Interviewer: An isoleucine on a strand near the N-terminus marks this site on an N-acetyltransferase domain-containing protein from Nitrosotalea.

The target sequence is: MRISYDINSNVKSSELAALFKNSGIRRPTNMGRIGKMITNSNLIISARKNGKLVGILRALSDFSYACYVSDLAVDRKYQDKGIGKELVKLVRKALGGNVMILLLSSKEADAFYPHVGFEKAENAWRLPRKK

The starting antibody Fv is: VH: EVQLQESGPSLVKPSQTLSLTCSVTGDSSLSIHWNWIRKFPGNKLEYMGYIFGEEFPRYNPSLKSRISITRDTSKNQYYLQLNSVTTEDTATYYCARLLGRNYKEYWGQGTTLTVSS VL: DVLMTQTPLSLPVSLGDQASISCRSSQSLLDDKGNNLLEWYLQKPGQSPKLLIYKASNRSSGVPDRFSGSGSGTDFTLKISRVEAEDLGVYYCFQSYSRPYTFGAGTKLELK

Predicted structure:
């Protein structure tokens, strides 16, 4: 299976919305809001099979100290084929070793992140979205 | 001001490896693509590939097994290697920072490399 | 890969003529923000390519207003309203929509 990975390439709001739905990640469905998420993220790694978007890592980073990964999503039909692990490896390669990578995991993904090298951050605090 | 300059040999024999350096001044950003482009005799341009961040290169599939793009951030340089060259790799090679936030581009002056016995 | 078909390949002109160069892409270059990710370059002898037009119709800084770009989707045109001697060289269209980025074959603008 050949998966093509690219960074900060053109990603359409419609294909990202479809990927969110097909991966089971809970994200907005409004195209305008998804468009803002794409436009205002400075680090997006796409995974494609024959042009179809099958995985994404969408993040915000200063490329010096910190990176927040807001989305890590893989189409259900392509899960357990190493795409998520490759996306994590590639974001580390793009950022280098001096940048902390932080995310919030879902319950469904709690076993995945330690397997790819994340440790729990016991000192995290979140101000929840009000809507 | 951002300046890019290519350096390397002007002549390489067939089957050898072409190696070029792009030296960059005025910009050390990791959050943009740093590119290689070449122009063949007859004026055809080919986009060869880029490096992003510390170690995220991607290549034109037409070159995939022969090309390597790397960087040394301490020297603010990035590099092109092209293996197993033939006379069809004779070209002028450019390093470039293509469209950025302010829609400015920066190109090196180009370096002509001939592949010949 | 996105194929960029450029016509004509050679365009002989007299100074003061209007010139028109066509570029057709094998797929739409229109993104969902309404931008056409198509650029025009001029390369003069002995120089690097210089960006003339970005996003199909926007002149780059310092480019004279006799240059204009138009088109959308798959069909694009560069026009020069009155050719000057400094405009001679090879013109390229270039797509930045999909990687790998690709160039048209070039149009040589030369004196008759």
């Amino acid at each position: 299976m050949r998966i093509s990975y690219d960074i900060n390439s053109n990603v359409k709001s419609s294909e990202l919305a479809a990927l969110f739905k097909n991966s089971g990640i809970r994200r907005p469905t409004n195209m305008g809001r998804i468009g803002k998420m794409i436009t205002n993220s400075n680090l997006i790694i796409s995974a494609r099979k024959n042009g179809k978007l099958v995985g994404i890592l969408r993040a915000l980073s200063d490329f010096s100290y910190a990176c927040y990964v807001s989305d890590l999503a893989v189409d259900r039909k392509y899960q357990d084929k190493g795409i998520g692990k490759e996306l994590v490896k590639l974001v580390r390669k793009a950022l280098g070793g001096n940048v902390m990578i932080l995310l919030l995991s879902s319950k469904e993904a709690d076993a995945f992140y330690p397997h790819v090298g994340f440790e729990k951050a016991e000192n995290a605090w979140r101000l929840p979205r009000k809507k | 001001e951002v300046q890019l300059q290519e350096s390397g040999p002007s002549l390489v024999k067939p089957s050898q490896t072409l190696s070029l350096t792009c030296s960059v001044t005025g910009d050390s950003s990791l959050s943009i693509h740093w590119n290689w482009i070449r122009k063949f005799p007859g004026n055809k341009l080919e986009y060869m590939g880029y490096i992003f961040g510390e170690e995220f290169p991607r290549y034109n599939p037409s070159l995939k097994s022969r090309i390597s793009i790397t960087r040394d951030t301490s020297k603010n340089q990035y590099y092109l290697q092209l293996n197993s060259v033939t006379t069809e790799d004779t070209a002028t090679y450019y390093c470039a920072r293509l469209l950025g936030r302010n829609y400015k581009e920066y190109w090196g002056q180009g370096t002509t490399l001939t592949v010949s016995s | 890969d996105v194929l960029m078909t450029q016509t004509p390949l050679s365009l002989p002109v007299s100074l003061g003529d209007q010139a028109s160069i066509s570029c057709r892409s094998s797929q739409s270059l229109l993104d969902d923000k309404g931008n056409n990710l198509l650029e025009w370059y001029l390369q003069k002898p002995g120089q690097s390519p210089k960006l003339l037009i970005y996003k199909a119709s926007n002149r780059s800084s310092g480019v004279p207003d006799r240059f204009s770009g138009s088109g959308s989707g798959t069909d694009f045109t560069l026009k020069i309203s009155r050719v000057e001697a400094e405009d001679l060289g090879v013109y390229y269209c270039f797509q930045s929509y999909s990687r790998p980025y690709t160039f048209g074959a070039g149009t040589k603008l030369e004196l008759k």

How do they meet?

Designer: All structures and binding effects here are a model's plausible guesses, not measurements. Antibody residues carry VH or VL and are numbered sequentially along each chain; unlabelled residues are the target's. That isoleucine, Ile7, lies against VH Tyr50, VH Phe52 and VH Phe56, while neighbouring Asp6 forms a salt bridge with VL Arg99. Each trial modifies the incumbent, the best design so far.

Interviewer: Judge VH p.Phe52Met: does binding drop?

Designer: Yes, predicted binding drops sharply. This CDR-H2 ring rests against Ile7, Asn8 and Phe63, and with methionine the antibody cannot be placed reliably. A flexible chain probably cannot replace that flat packing surface.

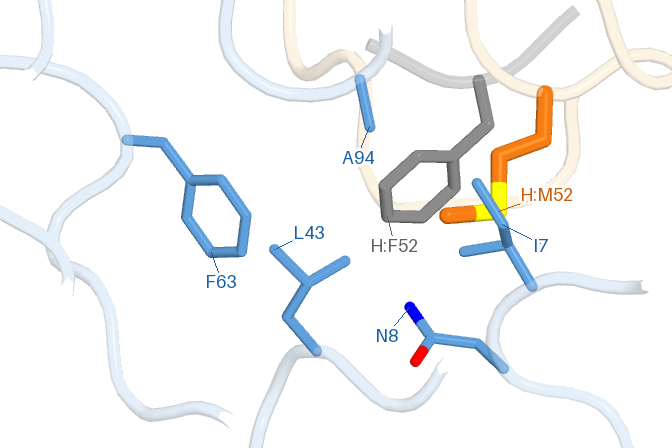
VH p.Phe52Met beside Ile7, Asn8 and Phe63, with the old side chain gray, the new orange and target residues blue. Here and below, any dashes link polar atoms that lie close in one sampled model; the description keeps to bonds found in a majority of the models.

Interviewer: Assume VH p.Ser31Asn + VH p.Arg101Lys are introduced. Is binding predicted to drop?

Designer: No, it's predicted to rise, making this the incumbent. In CDR-H1, asparagine meets Phe63 as serine does, while neither side chain at the CDR-H3 position steadily reaches the target. The contacts don't explain the gain, and neither swap can be credited alone.

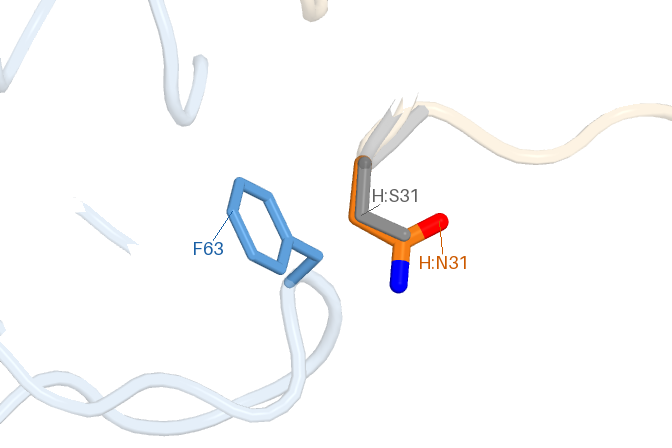
VH p.Ser31Asn beside Phe63.

Interviewer: Does VH p.Gly53Phe + VH p.Phe56His + VL p.Arg99Leu improve binding, or is it a liability?

Designer: It's a severe predicted liability, leaving no convincing complex. A bulky ring replaces a glycine that grazes Ala94, polar histidine replaces the phenylalanine against Ile7, Ile45 and Leu90, and leucine cannot make the Asp6 salt bridge. Any of these could be responsible.

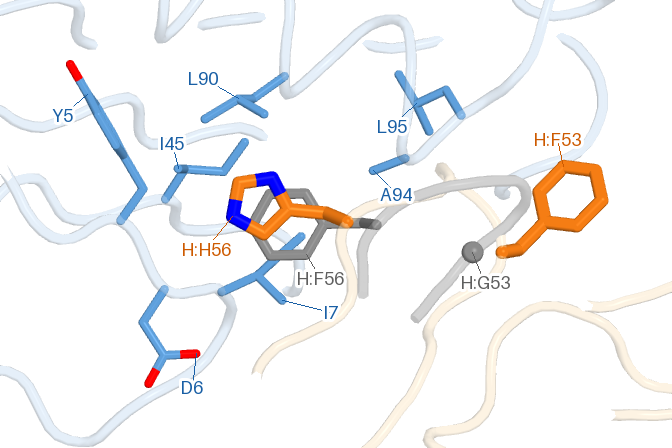
VH p.Gly53Phe + VH p.Phe56His overlaid on the earlier pose, near Ile7, Ile45, Leu90 and Ala94.

Interviewer: Sort VH p.Tyr50Lys: stronger binder, weaker binder, or no change?

Designer: A much weaker binder, as modelled. The CDR-H2 tyrosine hydrogen-bonds to Asp6 and the Ile7 backbone while leaning on Ile7. Lysine might seem suited to an aspartate, but yields no dependable arrangement, suggesting charge cannot substitute for the ring and its hydroxyl.

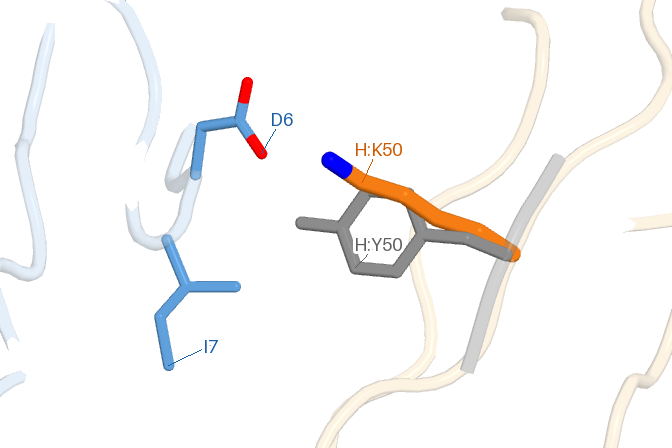
VH p.Tyr50Lys beside Asp6 and Ile7.

Interviewer: Is VH p.Glu54Tyr worth pursuing?

Designer: Yes, it's predicted to bind better and becomes the incumbent. This CDR-H2 position keeps its backbone hydrogen bond with Ala94 and its contact with Gly96, and now also reaches Leu95. The ring plausibly covers this nonpolar helix end better than charged glutamate.

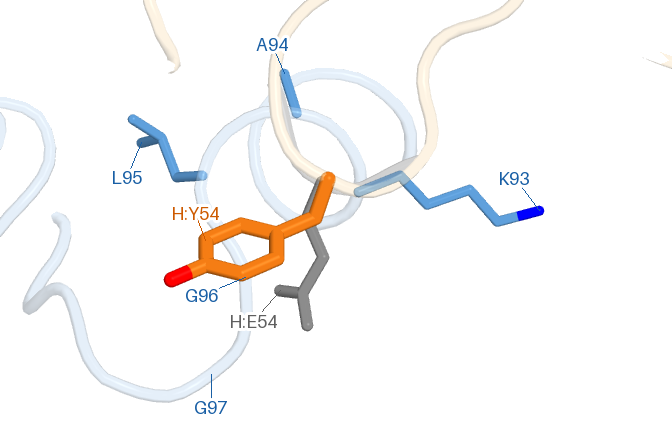
VH p.Glu54Tyr beside Ala94, Leu95 and Gly96.

Interviewer: Judge VL p.Tyr97Trp + VL p.Arg99Phe: does binding drop?

Designer: Yes, it drops in the prediction. In CDR-L3, tryptophan lies against Asn10 and Lys12 but lacks tyrosine's hydrogen bond to Lys12, and phenylalanine only brushes Asp6, forfeiting the salt bridge. Elsewhere, VH Phe52 gains packing, while VH Glu55 loses its salt bridge to Lys93 and VL Lys33 its hydrogen bond to Thr39. The added packing apparently cannot repay the polar losses.

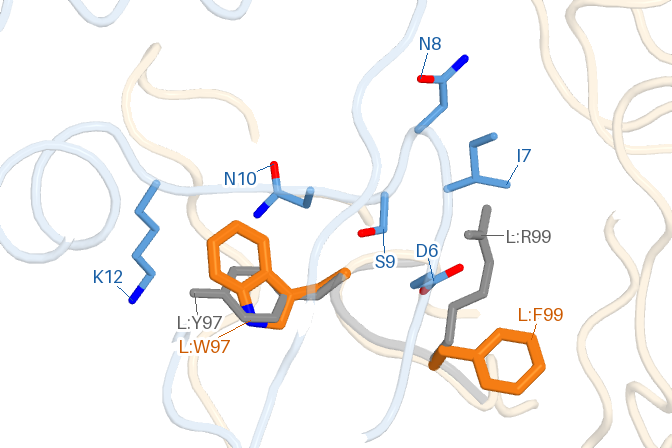
VL p.Tyr97Trp + VL p.Arg99Phe beside Asp6, Asn10 and Lys12.

Interviewer: Assume VH p.Phe56Ala is introduced. Is binding predicted to drop?

Designer: Yes, it's predicted to drop steeply, with no trustworthy docking. Phenylalanine spans Asp6, Ile7, Ile45, Leu90 and Ala94, a mostly hydrophobic patch where strands meet a helix. Alanine's methyl group presumably leaves that space unfilled.

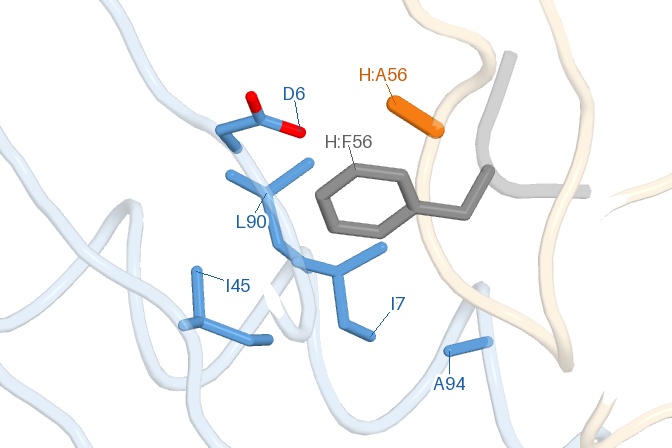
VH p.Phe56Ala overlaid on the earlier pose, near Ile7, Ile45, Leu90 and Ala94.

Interviewer: Does VH p.His33Leu + VH p.Phe52Val improve binding, or is it a liability?

Designer: It's a major predicted liability, and the antibody's placement becomes uncertain. Leucine's side chain cannot reproduce the CDR-H1 histidine's hydrogen bond to the Ile7 backbone, and valine is probably too short to span Ile7, Asn8 and Phe63. Their separate costs are unknown.

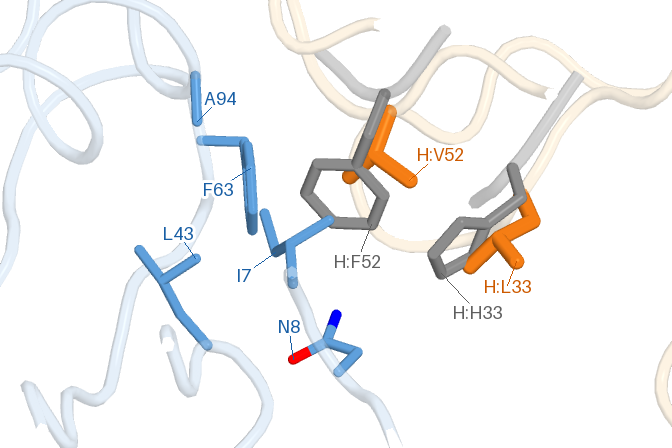
VH p.His33Leu + VH p.Phe52Val beside Ile7, Asn8 and Phe63.

Interviewer: Which bin takes VH p.Arg58Tyr: stronger, weaker, or no change?

Designer: Essentially no predicted change, so arginine stays. It rests on Tyr5 and hydrogen-bonds to that residue's backbone, whereas tyrosine only skims Ser4, Tyr5 and Asp6. Nearby contacts shift both ways, with VH Phe56 gaining Tyr5 and VH Phe52 trading Asn8 for Ala94. The arginine's bond seems dispensable.

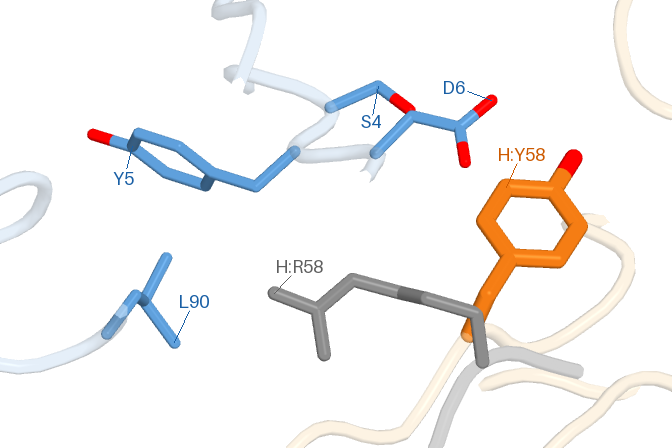
VH p.Arg58Tyr beside Ser4, Tyr5 and Asp6.

Interviewer: Is VH p.Pro57Ala + VL p.Asp31Asn + VL p.Asn36Ser worth pursuing?

Designer: Yes, it's expected to bind better, and all three swaps enter the incumbent. VH 57 and VL 36 make no lasting target contact before or after, VL 31 still grazes Asn10, and VH Glu55 loses its Lys93 salt bridge. These contacts don't explain the improvement. Removing proline might relax CDR-H2, but that is conjecture.

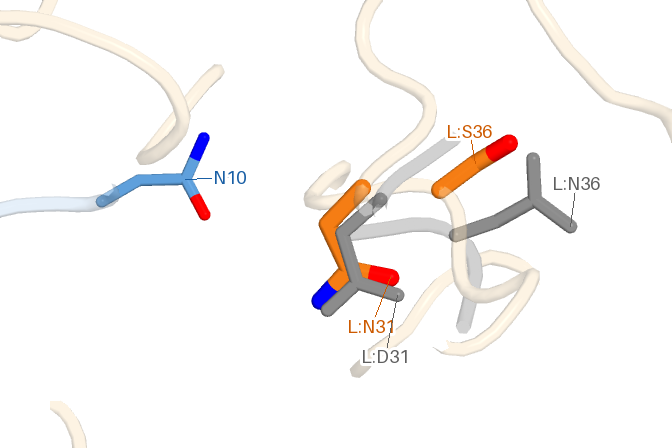
VL p.Asp31Asn + VL p.Asn36Ser with Asn10.

Interviewer: Judge VH p.Asn31Met: does binding drop?

Designer: No, computed binding holds about steady, and asparagine remains. Both side chains lie against Phe63, so extra hydrophobicity seems to buy nothing here.

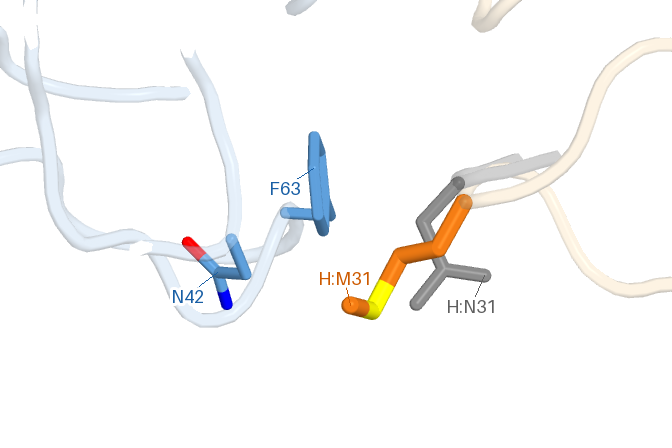
VH p.Asn31Met beside Asn42 and Phe63.

Interviewer: Assume VL p.Asn31Asp restores the original aspartate. Is binding predicted to drop?

Designer: No, it's predicted to stay roughly level, so the incumbent stands. Either CDR-L1 residue merely brushes Asn10. This reversal suggests the earlier gain comes from VH p.Pro57Ala, VL p.Asn36Ser or both.

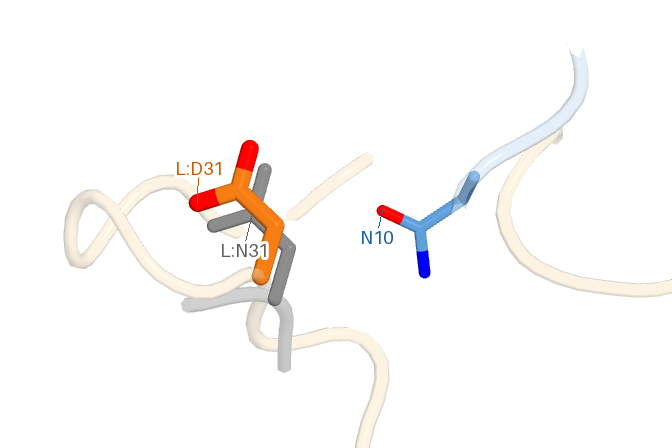
VL p.Asn31Asp beside Asn10.

Interviewer: Does VH p.Phe56Tyr + VH p.Arg58Asn + VL p.Tyr97Asp improve binding, or is it a liability?

Designer: It's a predicted liability, despite some added contacts elsewhere. VH Tyr56 keeps the ring's packing and adds a hydrogen bond to the Asp6 backbone. VH Asn58 retains the Tyr5 backbone bond but stops packing against Tyr5 and Leu90, and VL Asp97 loosens the contact with Asn10. Lost packing or a hydroxyl in greasy surroundings could be the cost.

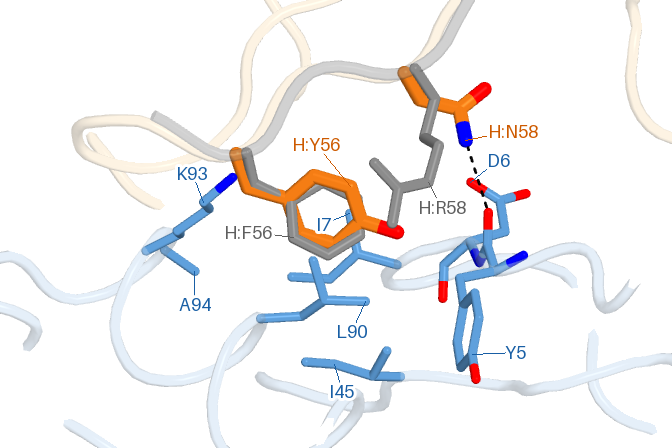
VH p.Phe56Tyr + VH p.Arg58Asn beside Tyr5, Asp6, Ile7 and Leu90.

Interviewer: Sort VL p.Leu30Val: stronger, weaker, or no change?

Designer: No appreciable change is predicted, and leucine stays. Both side chains scarcely reach Lys12, so shortening this CDR-L1 residue probably sacrifices little.

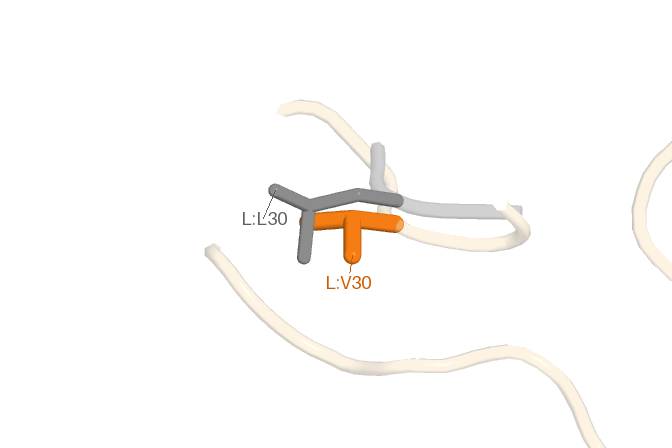
VL p.Leu30Val, with no target residue close enough to draw.

Interviewer: Is VH p.Tyr50Met + VL p.Asp32Thr worth pursuing?

Designer: No, it's modelled to bind far worse. Methionine only grazes Asp6 and Ile7, losing tyrosine's hydrogen bonds. Threonine still meets Lys12 but loses aspartate's bonds to the Ser13 side chain and backbone. Both chains give up polar anchors, and either loss may matter.

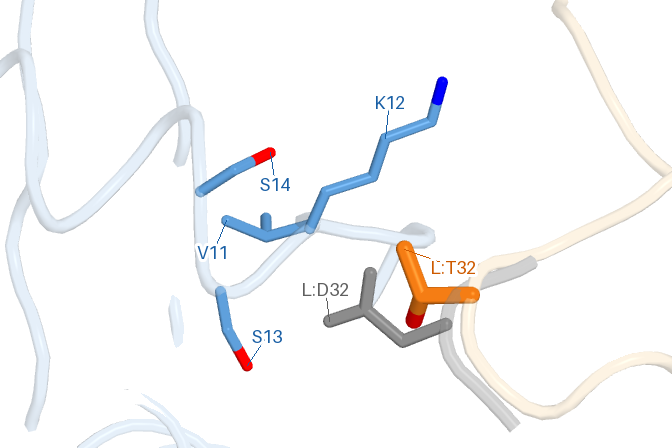
VL p.Asp32Thr beside Lys12 and Ser13.

Interviewer: Judge VH p.Phe52Leu + VH p.Phe56Asn: does binding drop?

Designer: Yes, predicted binding plunges, and no credible complex emerges. The rings flanking Ile7 both go. Leucine offers less surface toward Phe63, and small, polar asparagine is probably a poor match for Ile45 and Leu90.

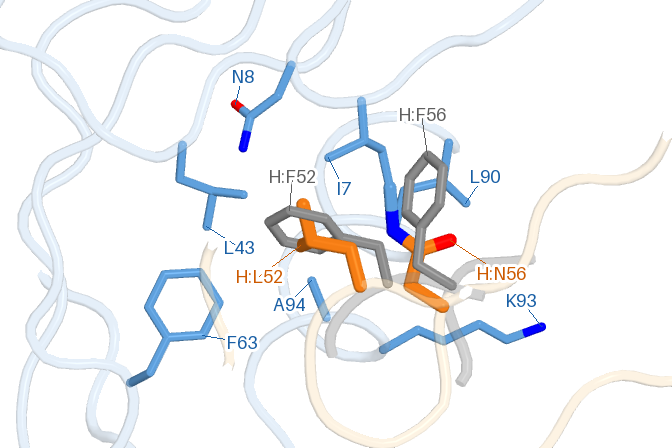
VH p.Phe52Leu + VH p.Phe56Asn beside Ile7, Phe63, Leu90 and Ala94.

Interviewer: Which design comes out best overall?

Designer: The one carrying VH p.Ser31Asn + VH p.Glu54Tyr + VH p.Pro57Ala + VH p.Arg101Lys + VL p.Asp31Asn + VL p.Asn36Ser. Its predicted binding is far better than the starting antibody's, and its interface is confidently modelled.

Its sequence is: VH: EVQLQESGPSLVKPSQTLSLTCSVTGDSSLNIHWNWIRKFPGNKLEYMGYIFGYEFARYNPSLKSRISITRDTSKNQYYLQLNSVTTEDTATYYCARLLGKNYKEYWGQGTTLTVSS VL: DVLMTQTPLSLPVSLGDQASISCRSSQSLLNDKGNSLLEWYLQKPGQSPKLLIYKASNRSSGVPDRFSGSGSGTDFTLKISRVEAEDLGVYYCFQSYSRPYTFGAGTKLELK

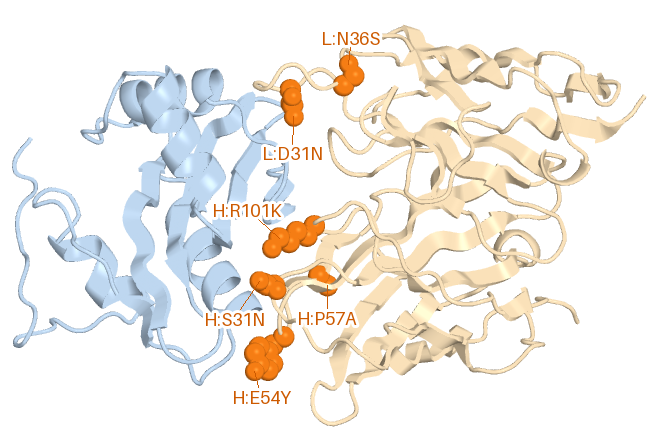
The whole final complex, with the target pale blue, the antibody pale orange and side chains that differ from the start as orange spheres.

Interviewer: What does this target want from a binder?

Designer: The predictions favor an aromatic CDR-H2: phenylalanines at VH 52 and VH 56 around Ile7, tyrosine at VH 50 bonding to Asp6 and the Ile7 backbone, and tyrosine at VH 54 covering Leu95. The favored design also keeps polar partners, with VH His33 at the Ile7 backbone, VL Arg99 at Asp6 and VL Asp32 at Ser13, though these are only ever changed alongside other swaps. VH 31, VH 58, VL 30 and VL 31 tolerate the single swaps tried. The predictions argue against removing the rings at VH 50, VH 52 or VH 56 and, more tentatively, against trading the surrounding hydrogen bonds and the Asp6 salt bridge for hydrophobic bulk.